# Nanobody replacements at a helical site on a DUF86 domain-containing protein

A glutamate near the C-terminus of the target, a DUF86 domain-containing protein from Pseudomonadota, was met by four side chains of the starting nanobody. It lay on a helical surface where acidic residues surrounded a few hydrophobic ones. All structures, and all gains, losses and ties described here, were computed rather than measured.

Target sequence: MPSRPPRHDPADCLTDIIDNAERIERYLAGMDRAAFEADGRTRDAVERCVERVCEAVHRLGDRAEALMPGDPWGDIRGTGNRLRHAYDRVDPDVIWAAARHEVPALAADARRALERLEDSDSDGG

Starting nanobody: DVQLQASGGGSVQAGGSLRLSCVASQNINRFYSLGWYRQVPGSQRERVALIIRSYPTYAGSVEGRFTISRDNAKNSIYLQMNNLKPEDSAVYYCRARGKEIYWGQGTQVTVSS

In silico complex, binder last:
């Protein structure tokens, strides 16, 4: 029998956010904005990580606000929309702001959301 | 199926240290939460430490004394327990959580005054 498409597991999406935020932090270690703009290899790597974060938020759909209340959803969803629909490179200022501000904040909330999922399911212990 | 093998328990005097190890039968990177729990007879199993991806959190009673860590190459998680107290005596269980929850057997820690 054909299997149903699997639902996007919230934990998988939250994990993707965290993992890609960690990659961004490693890639940008010791780098300022001018260095970032001048380093096409690092900019491409960071942009790809931001894309993956935005796609994870998209896969969460309307569950994102319930799991991570109070985050800058307009900014991160707007960046994801631009990345999904752009054939050309997104403005490096947008990528830099996402990488330095929006993604780290979202990753902190994703970690807290995973902690809450743990707390909700601890009855099985 | 995932199997977790905990070891490193034993008896130690108060103020001493022990290091618990837990080896998984599968790549631990597949789990979003890895952790240690403990249980004293007659009580519910309580959380001691979690590592969610790379971020550790601790129960207040052990913070500053215990350190959770992971080694992806060895499919292992660890609990370094320093400055042990008699109230730390318990059976310690490792736990891995991804889509499902998996528990290790237990390893006894006994701290004598």
């Amino acid at each position: 029998m054909p299997s149903r498409p699997p639902r996007h597991d919230p934990a998988d999406c939250l994990t993707d956010i965290i993992d890609n935020a960690e990659r961004i932090e490693r890639y940008l270690a010791g780098m300022d904005r001018a260095a970032f703009e001048a380093d096409g290899r690092t900019r491409d790597a960071v942009e790809r990580c931001v894309e993956r974060v935005c796609e994870a938020v998209h896969r969460l759909g309307d569950r994102a606000e319930a799991l991570m209340p109070g985050d800058p959803w307009g900014d991160i969803r707007g960046t994801g929309n631009r990345l999904r629909h752009a054939y050309d490179r997104v403005d490096p200022d947008v990528i830099w702001a996402a990488a330095r501000h929006e993604v780290p904040a979202l990753a902190a909330d994703a970690r807290r959301a995973l902690e809450r999922l743990e707390d909700s399911d601890s009855d099985g212990g | 199926d995932v199997q977790l093998q905990a070891s490193g328990g034993g008896s130690v005097q108060a103020g001493g240290s022990l290091r618990l190890s837990c080896v998984a039968s599968q790549n631990i990177n597949r789990f979003y939460s890895l952790g240690w729990y403990r249980q004293v007879p007659g009580s519910q199993r309580e959380r001691v430490a979690l590592i969610i991806r790379s971020y550790p959190t601790y129960a207040g009673s052990v913070e500053g004394r215990f350190t959770i860590s992971r080694d992806n190459a060895k499919n292992s998680i660890y609990l370094q327990m320093n400055n042990l107290k008699p109230e730390d005596s318990a059976v310690y269980y490792c736990r891995a959580r991804g889509k499902e929850i998996y528990w290790g057997q237990g390893t006894q820690v006994t701290v004598s005054s």

Residues were numbered sequentially along each chain, without an antibody numbering scheme. Every replacement was made in the binder and compared with the running best, initially the starting nanobody.

## Trial 1

Y55F removed the hydroxyl from a CDR2 tyrosine that lay against target I18, E22 and R111. With this replacement, the binder was predicted to bind about as strongly, and the running best was unchanged. The phenylalanine kept only the R111 contact, suggesting that the hydroxyl and the other two contacts contributed little.

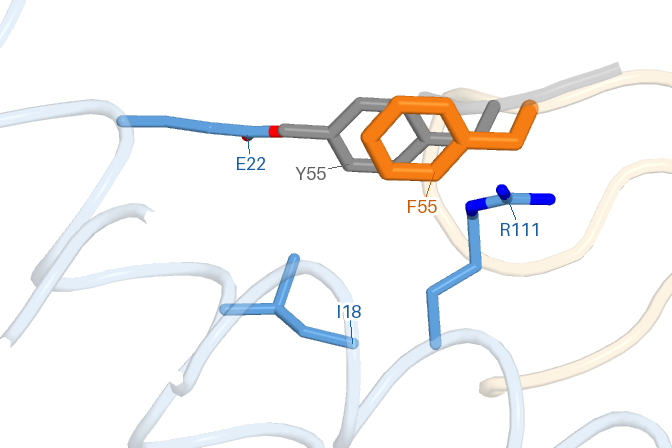
Y55F beside target I18, E22 and R111, with the old side chain in gray, the new one in orange and target residues in blue. Only one of the repeated predictions is pictured each time, with dashes for its possible hydrogen bonds; some don't hold up in repeat predictions, and the text doesn't count them.

## Trial 2

Y32G in CDR1 was combined with L50F, Y55I and T57S in CDR2. Binder Y32 had touched target A11 and L114, L50 had touched E118, Y55 had covered I18, E22 and R111, and T57 had grazed E115. The variant was a far weaker predicted hit and was discarded. It could not be placed reliably on the target. Removing two interface rings may have been costly, but no single replacement could be blamed.

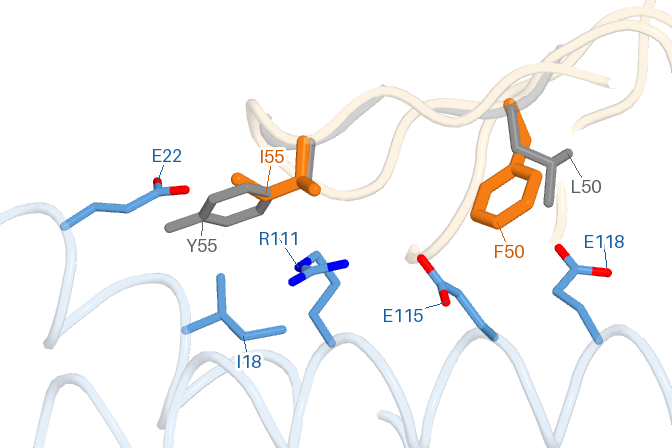
Y55I and L50F laid onto the earlier pose, with target I18, E22, R111, E115 and E118.

## Trial 3

Y32S put a small polar residue in place of the ring resting on target A11 and L114. Under this variant, the modelled interaction was disfavoured, and the tyrosine stayed. Serine still reached L114 but not A11. Binder R97 also lost its salt bridge to target E118 and its hydrogen bond to the L117 backbone, although binder I52 and I101 picked up target R111 and D121, respectively. Serine was probably too small to cover the hydrophobic patch.

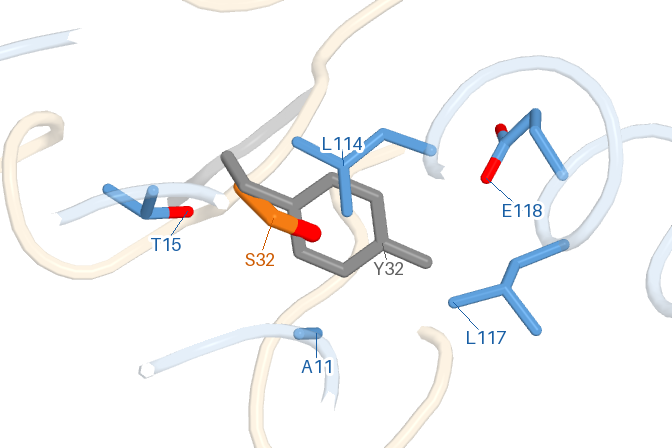
Y32S with target A11, T15, L114, L117 and E118.

## Trial 4

L50F enlarged the CDR2 leucine that sat against target E118. The binder was predicted to bind more strongly and became the running best. The phenylalanine lay on target E115 instead, while binder S33 stopped packing against E118. The ring may have fitted the aliphatic part of E115 well in this setting, though the contacts offered no clear explanation.

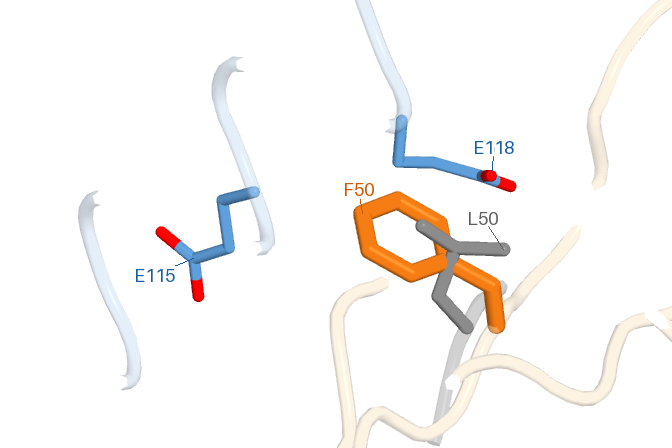
L50F with target E115 and E118.

## Trial 5

Y32H placed a smaller, more polar ring where tyrosine had touched target A11 and L114. This was a weaker predicted hit than the running best and was not kept. Histidine contacted A11 and T15 and hydrogen-bonded to D12, but left L114. Binder K99 lost its salt bridge to target D12, while binder R97 gained packing against target L117. The new contacts apparently did not repay those lost.

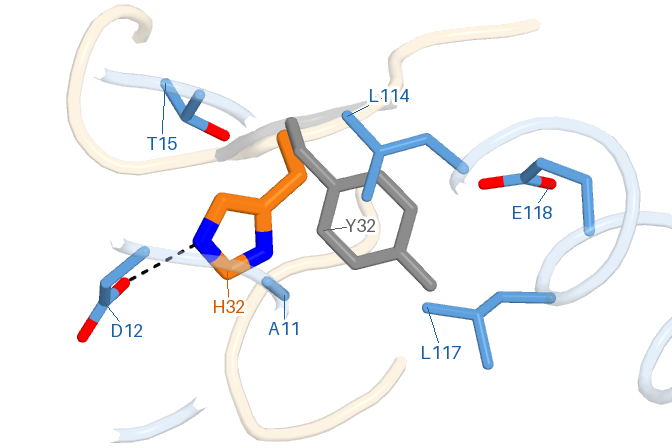
Y32H with target A11, D12, T15, L114, L117 and E118.

## Trial 6

I101L changed a CDR3 residue that had no persistent contact with the target. The computed interaction was essentially unaffected, and the running best stood. Leucine made no lasting contact either, which probably explained the tie. Binder I52 lost target E115, and binder R97 lost its bonds to target E118 and the L117 backbone, at no evident cost.

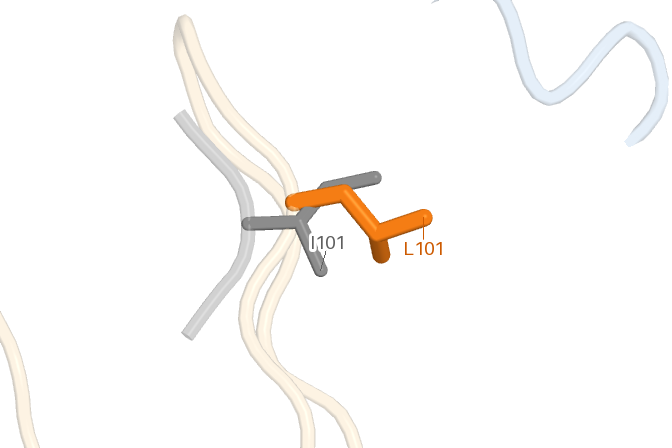
I101L, with no target residue close enough to be drawn.

## Trial 7

Y32H, Y55F, R97Y and I101L were introduced together. Binder Y32 had touched target A11 and L114, Y55 had touched I18, E22 and R111, and I101 had lacked a steady partner. In CDR3, R97 had formed salt bridges with target E118 and D121 and a hydrogen bond to the L117 backbone. The variant was predicted to bind more strongly, and all four replacements were carried forward.

Binder Y97 lay across target L117, E118 and D121 and hydrogen-bonded to D121. Binder H32 touched target A11, D12 and L114 and hydrogen-bonded to T15. Binder F55 met target E22 and R111, and binder L101 reached target S122. Binder R95 gained a hydrogen bond to S122, while binder K99 lost its bridge to target D12.

The other three replacements had been neutral or harmful in separate trials, making R97Y a plausible contributor. It was never tested alone, however, and the gain could have depended on the combination.

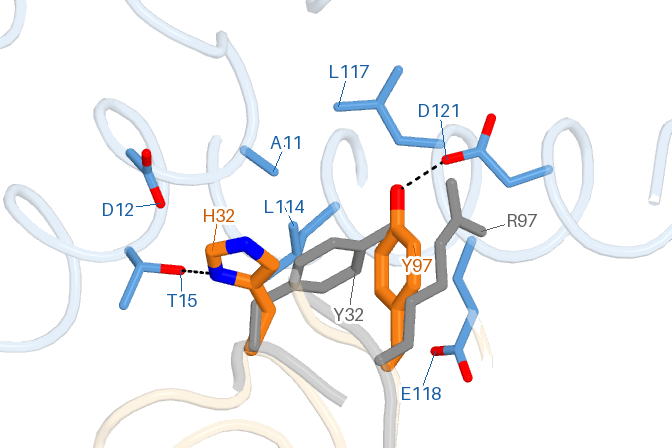
R97Y and Y32H with target A11, D12, T15, L114, L117, E118 and D121.

## Trial 8

F50L restored the original leucine where phenylalanine had rested on target E115. The variant was a stronger predicted hit and became the running best. Leucine also touched E115, so the contacts did not explain the gain. Because the opposite replacement had helped in trial 4, the preferred size here seemed to depend on the rest of the binder.

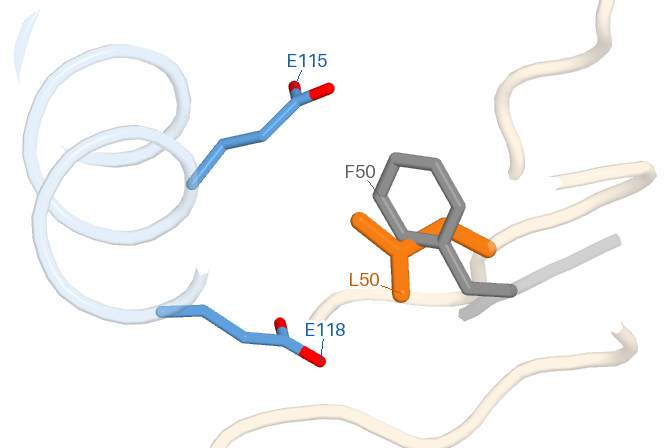
F50L with target E115 and E118.

## Trial 9

L50I, I52T, R53K and F55Y altered CDR2 together. Binder L50 had touched target E115, and I52 and F55 had both touched R111. Binder R53 had lain along target T15 and I18 and formed a salt bridge with D19. Under this variant, the predicted interaction was strongly disfavoured, and it was dropped. No reliable binding arrangement emerged. A more polar position 52 or the loss of arginine's guanidinium group could have mattered, but the effects were not separated.

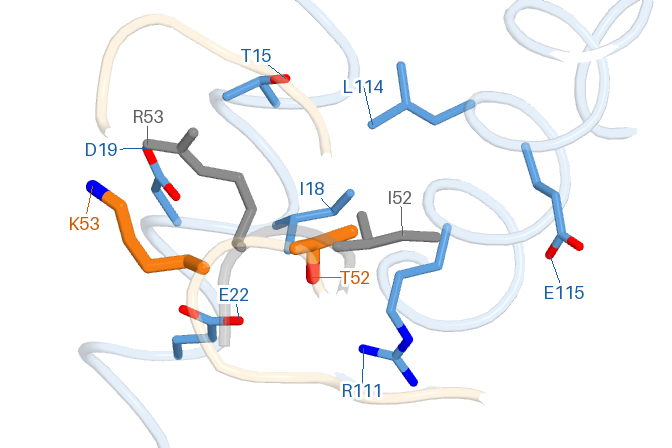
R53K and I52T laid onto the earlier pose, with target T15, I18, D19, E22, R111, L114 and E115.

## Trial 10

R95Y replaced a CDR3 arginine that packed against target E118, formed a salt bridge with it and hydrogen-bonded to S122. The binder was predicted to bind far less strongly, and arginine was retained. The variant had no dependable placement. A neutral ring could not form the salt bridge, so charge pairing with E118 was probably important here.

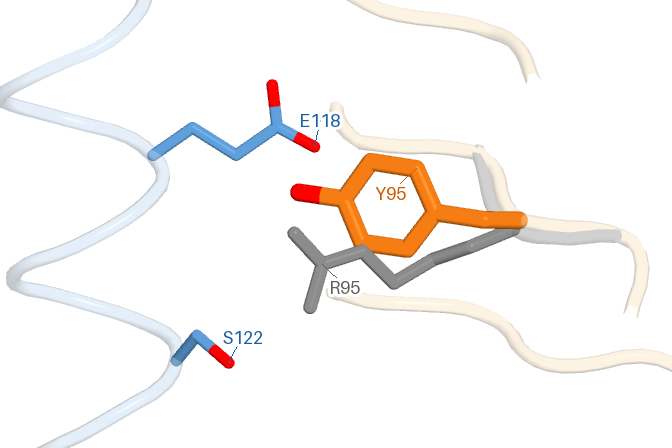
R95Y laid onto the earlier pose, with target E118 and S122.

## Trial 11

Y97Q removed the ring that spanned target L117, E118 and D121 and hydrogen-bonded to D121. This was a far weaker predicted hit and was set aside. Its position on the target was uncertain. Glutamine could still donate hydrogen bonds, suggesting that the broad surface of tyrosine was the greater loss.

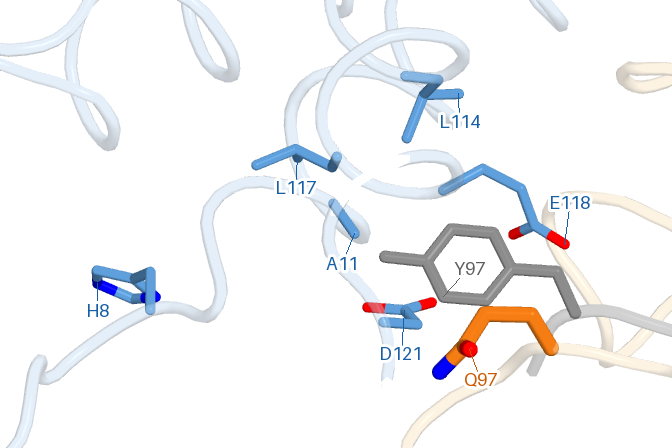
Y97Q with target H8, A11, L114, L117, E118 and D121.

## Trial 12

H32K introduced a flexible cation where histidine had touched target A11, D12 and L114 and hydrogen-bonded to T15. The modelled interaction was heavily disfavoured, so histidine remained. No trustworthy complex was obtained, despite the nearby acidic D12. Together with the serine result, this suggested that the patch suited a ring, with the choice of ring depending on other binder residues.

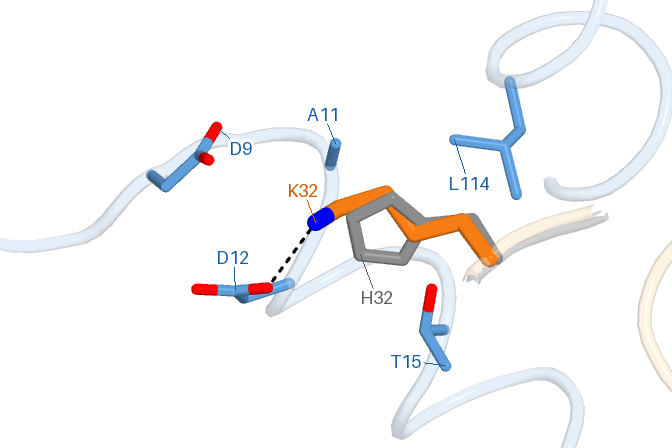
H32K with target D9, A11, D12, T15 and L114.

## Trial 13

I52D put a carboxylate in place of the CDR2 isoleucine lying against target R111. The binder was predicted to bind much less strongly, and the replacement was rejected. The variant found no convincing fit. Although aspartate might have paired with R111, it probably sacrificed hydrophobic packing and brought negative charge close to target E115.

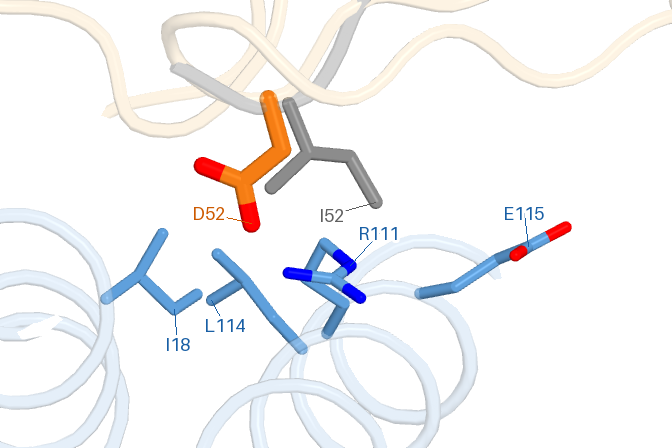
I52D laid onto the earlier pose, with target I18, R111, L114 and E115.

## Trial 14

Y97K returned a positive charge to the position where tyrosine covered target L117, E118 and D121. The variant was a far weaker predicted hit and was not adopted. Lysine touched E118 and formed a salt bridge with D121, but missed L117, which both arginine and tyrosine had reached in earlier running bests.

Binder H32 moved its hydrogen bond from target T15 to D12 and left L114, and binder R95 lost its packing on target E118. New packing by binder S33 on E118 and binder I52 on L114 did not compensate. Charge alone appeared to be a poor substitute for a broad, flat side chain.

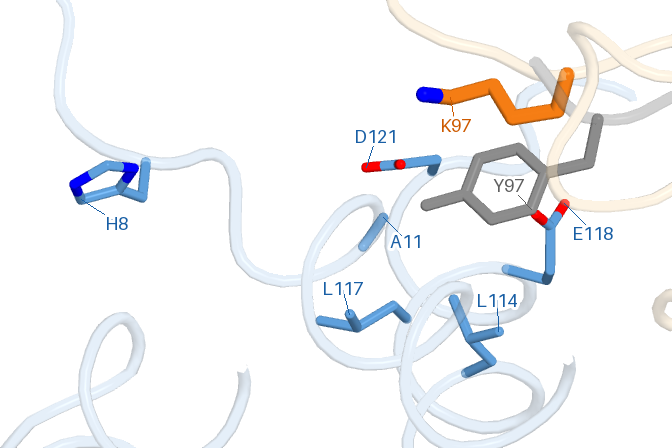
Y97K with target H8, A11, L114, L117, E118 and D121.

## Trial 15

S54T added a methyl group to a CDR2 serine that hydrogen-bonded to target E22 through both backbone and side chain. The predicted interaction was about the same, and serine stayed. Threonine preserved both bonds and added packing against E22, which apparently contributed little.

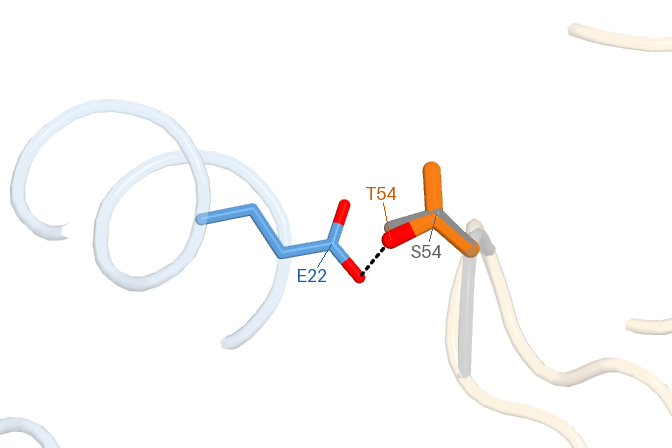
S54T with target E22.

## Trial 16

S54Q lengthened the same residue, whose hydroxyl and backbone had both engaged target E22. The binder was predicted to bind about as strongly, leaving the running best unchanged. Glutamine kept the backbone hydrogen bond and packed against E22 but lost the side-chain bond. The backbone bond, common to all three residues tried, may have explained this tolerance.

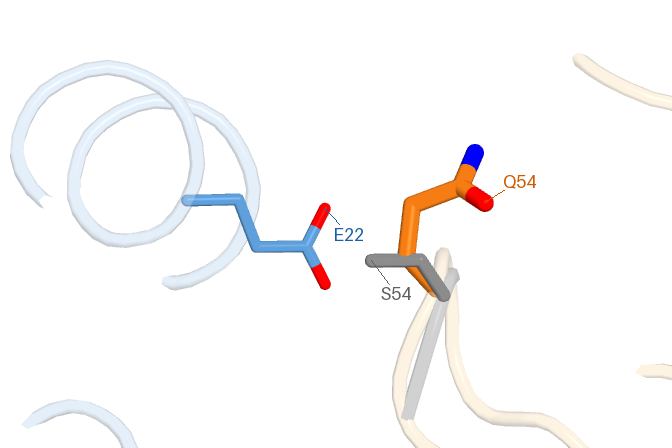
S54Q with target E22.

## The final design and what the target favoured

The best design came from trial 8 and differed from the start by Y32H, Y55F, R97Y and I101L. It was predicted to bind far better than the starting nanobody, with a confidently modelled interface.

Final nanobody: DVQLQASGGGSVQAGGSLRLSCVASQNINRFHSLGWYRQVPGSQRERVALIIRSFPTYAGSVEGRFTISRDNAKNSIYLQMNNLKPEDSAVYYCRAYGKELYWGQGTQVTVSS

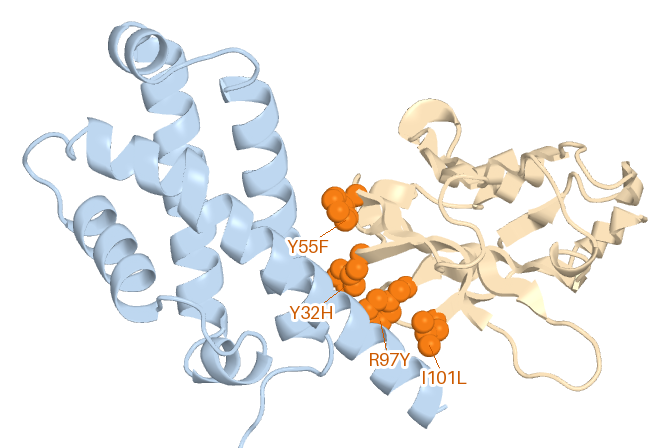
The final complex, with the target in pale blue, the binder in pale orange and the side chains differing from the start as orange spheres.

The predictions favoured arginine at binder position 95, paired with target E118, and tyrosine at 97, covering target L117, E118 and D121. Position 32 suited a ring over target A11 and L114, with histidine succeeding only alongside other replacements. Position 52 favoured a hydrophobic side chain against target R111, while the choice of leucine or phenylalanine at 50 depended on context.

Binder R53 paired with target D19, framework R47 with target E115 and D119, and binder S33 with target E118, although none was tested alone. Positions 54, 55 and 101 tolerated the single replacements tried.

The predictions argued against serine or lysine at 32, aspartate at 52, tyrosine at 95, and glutamine or lysine at 97. Even on this acidic surface, they favoured keeping well-placed rings over exchanging them for lysine's positive charge.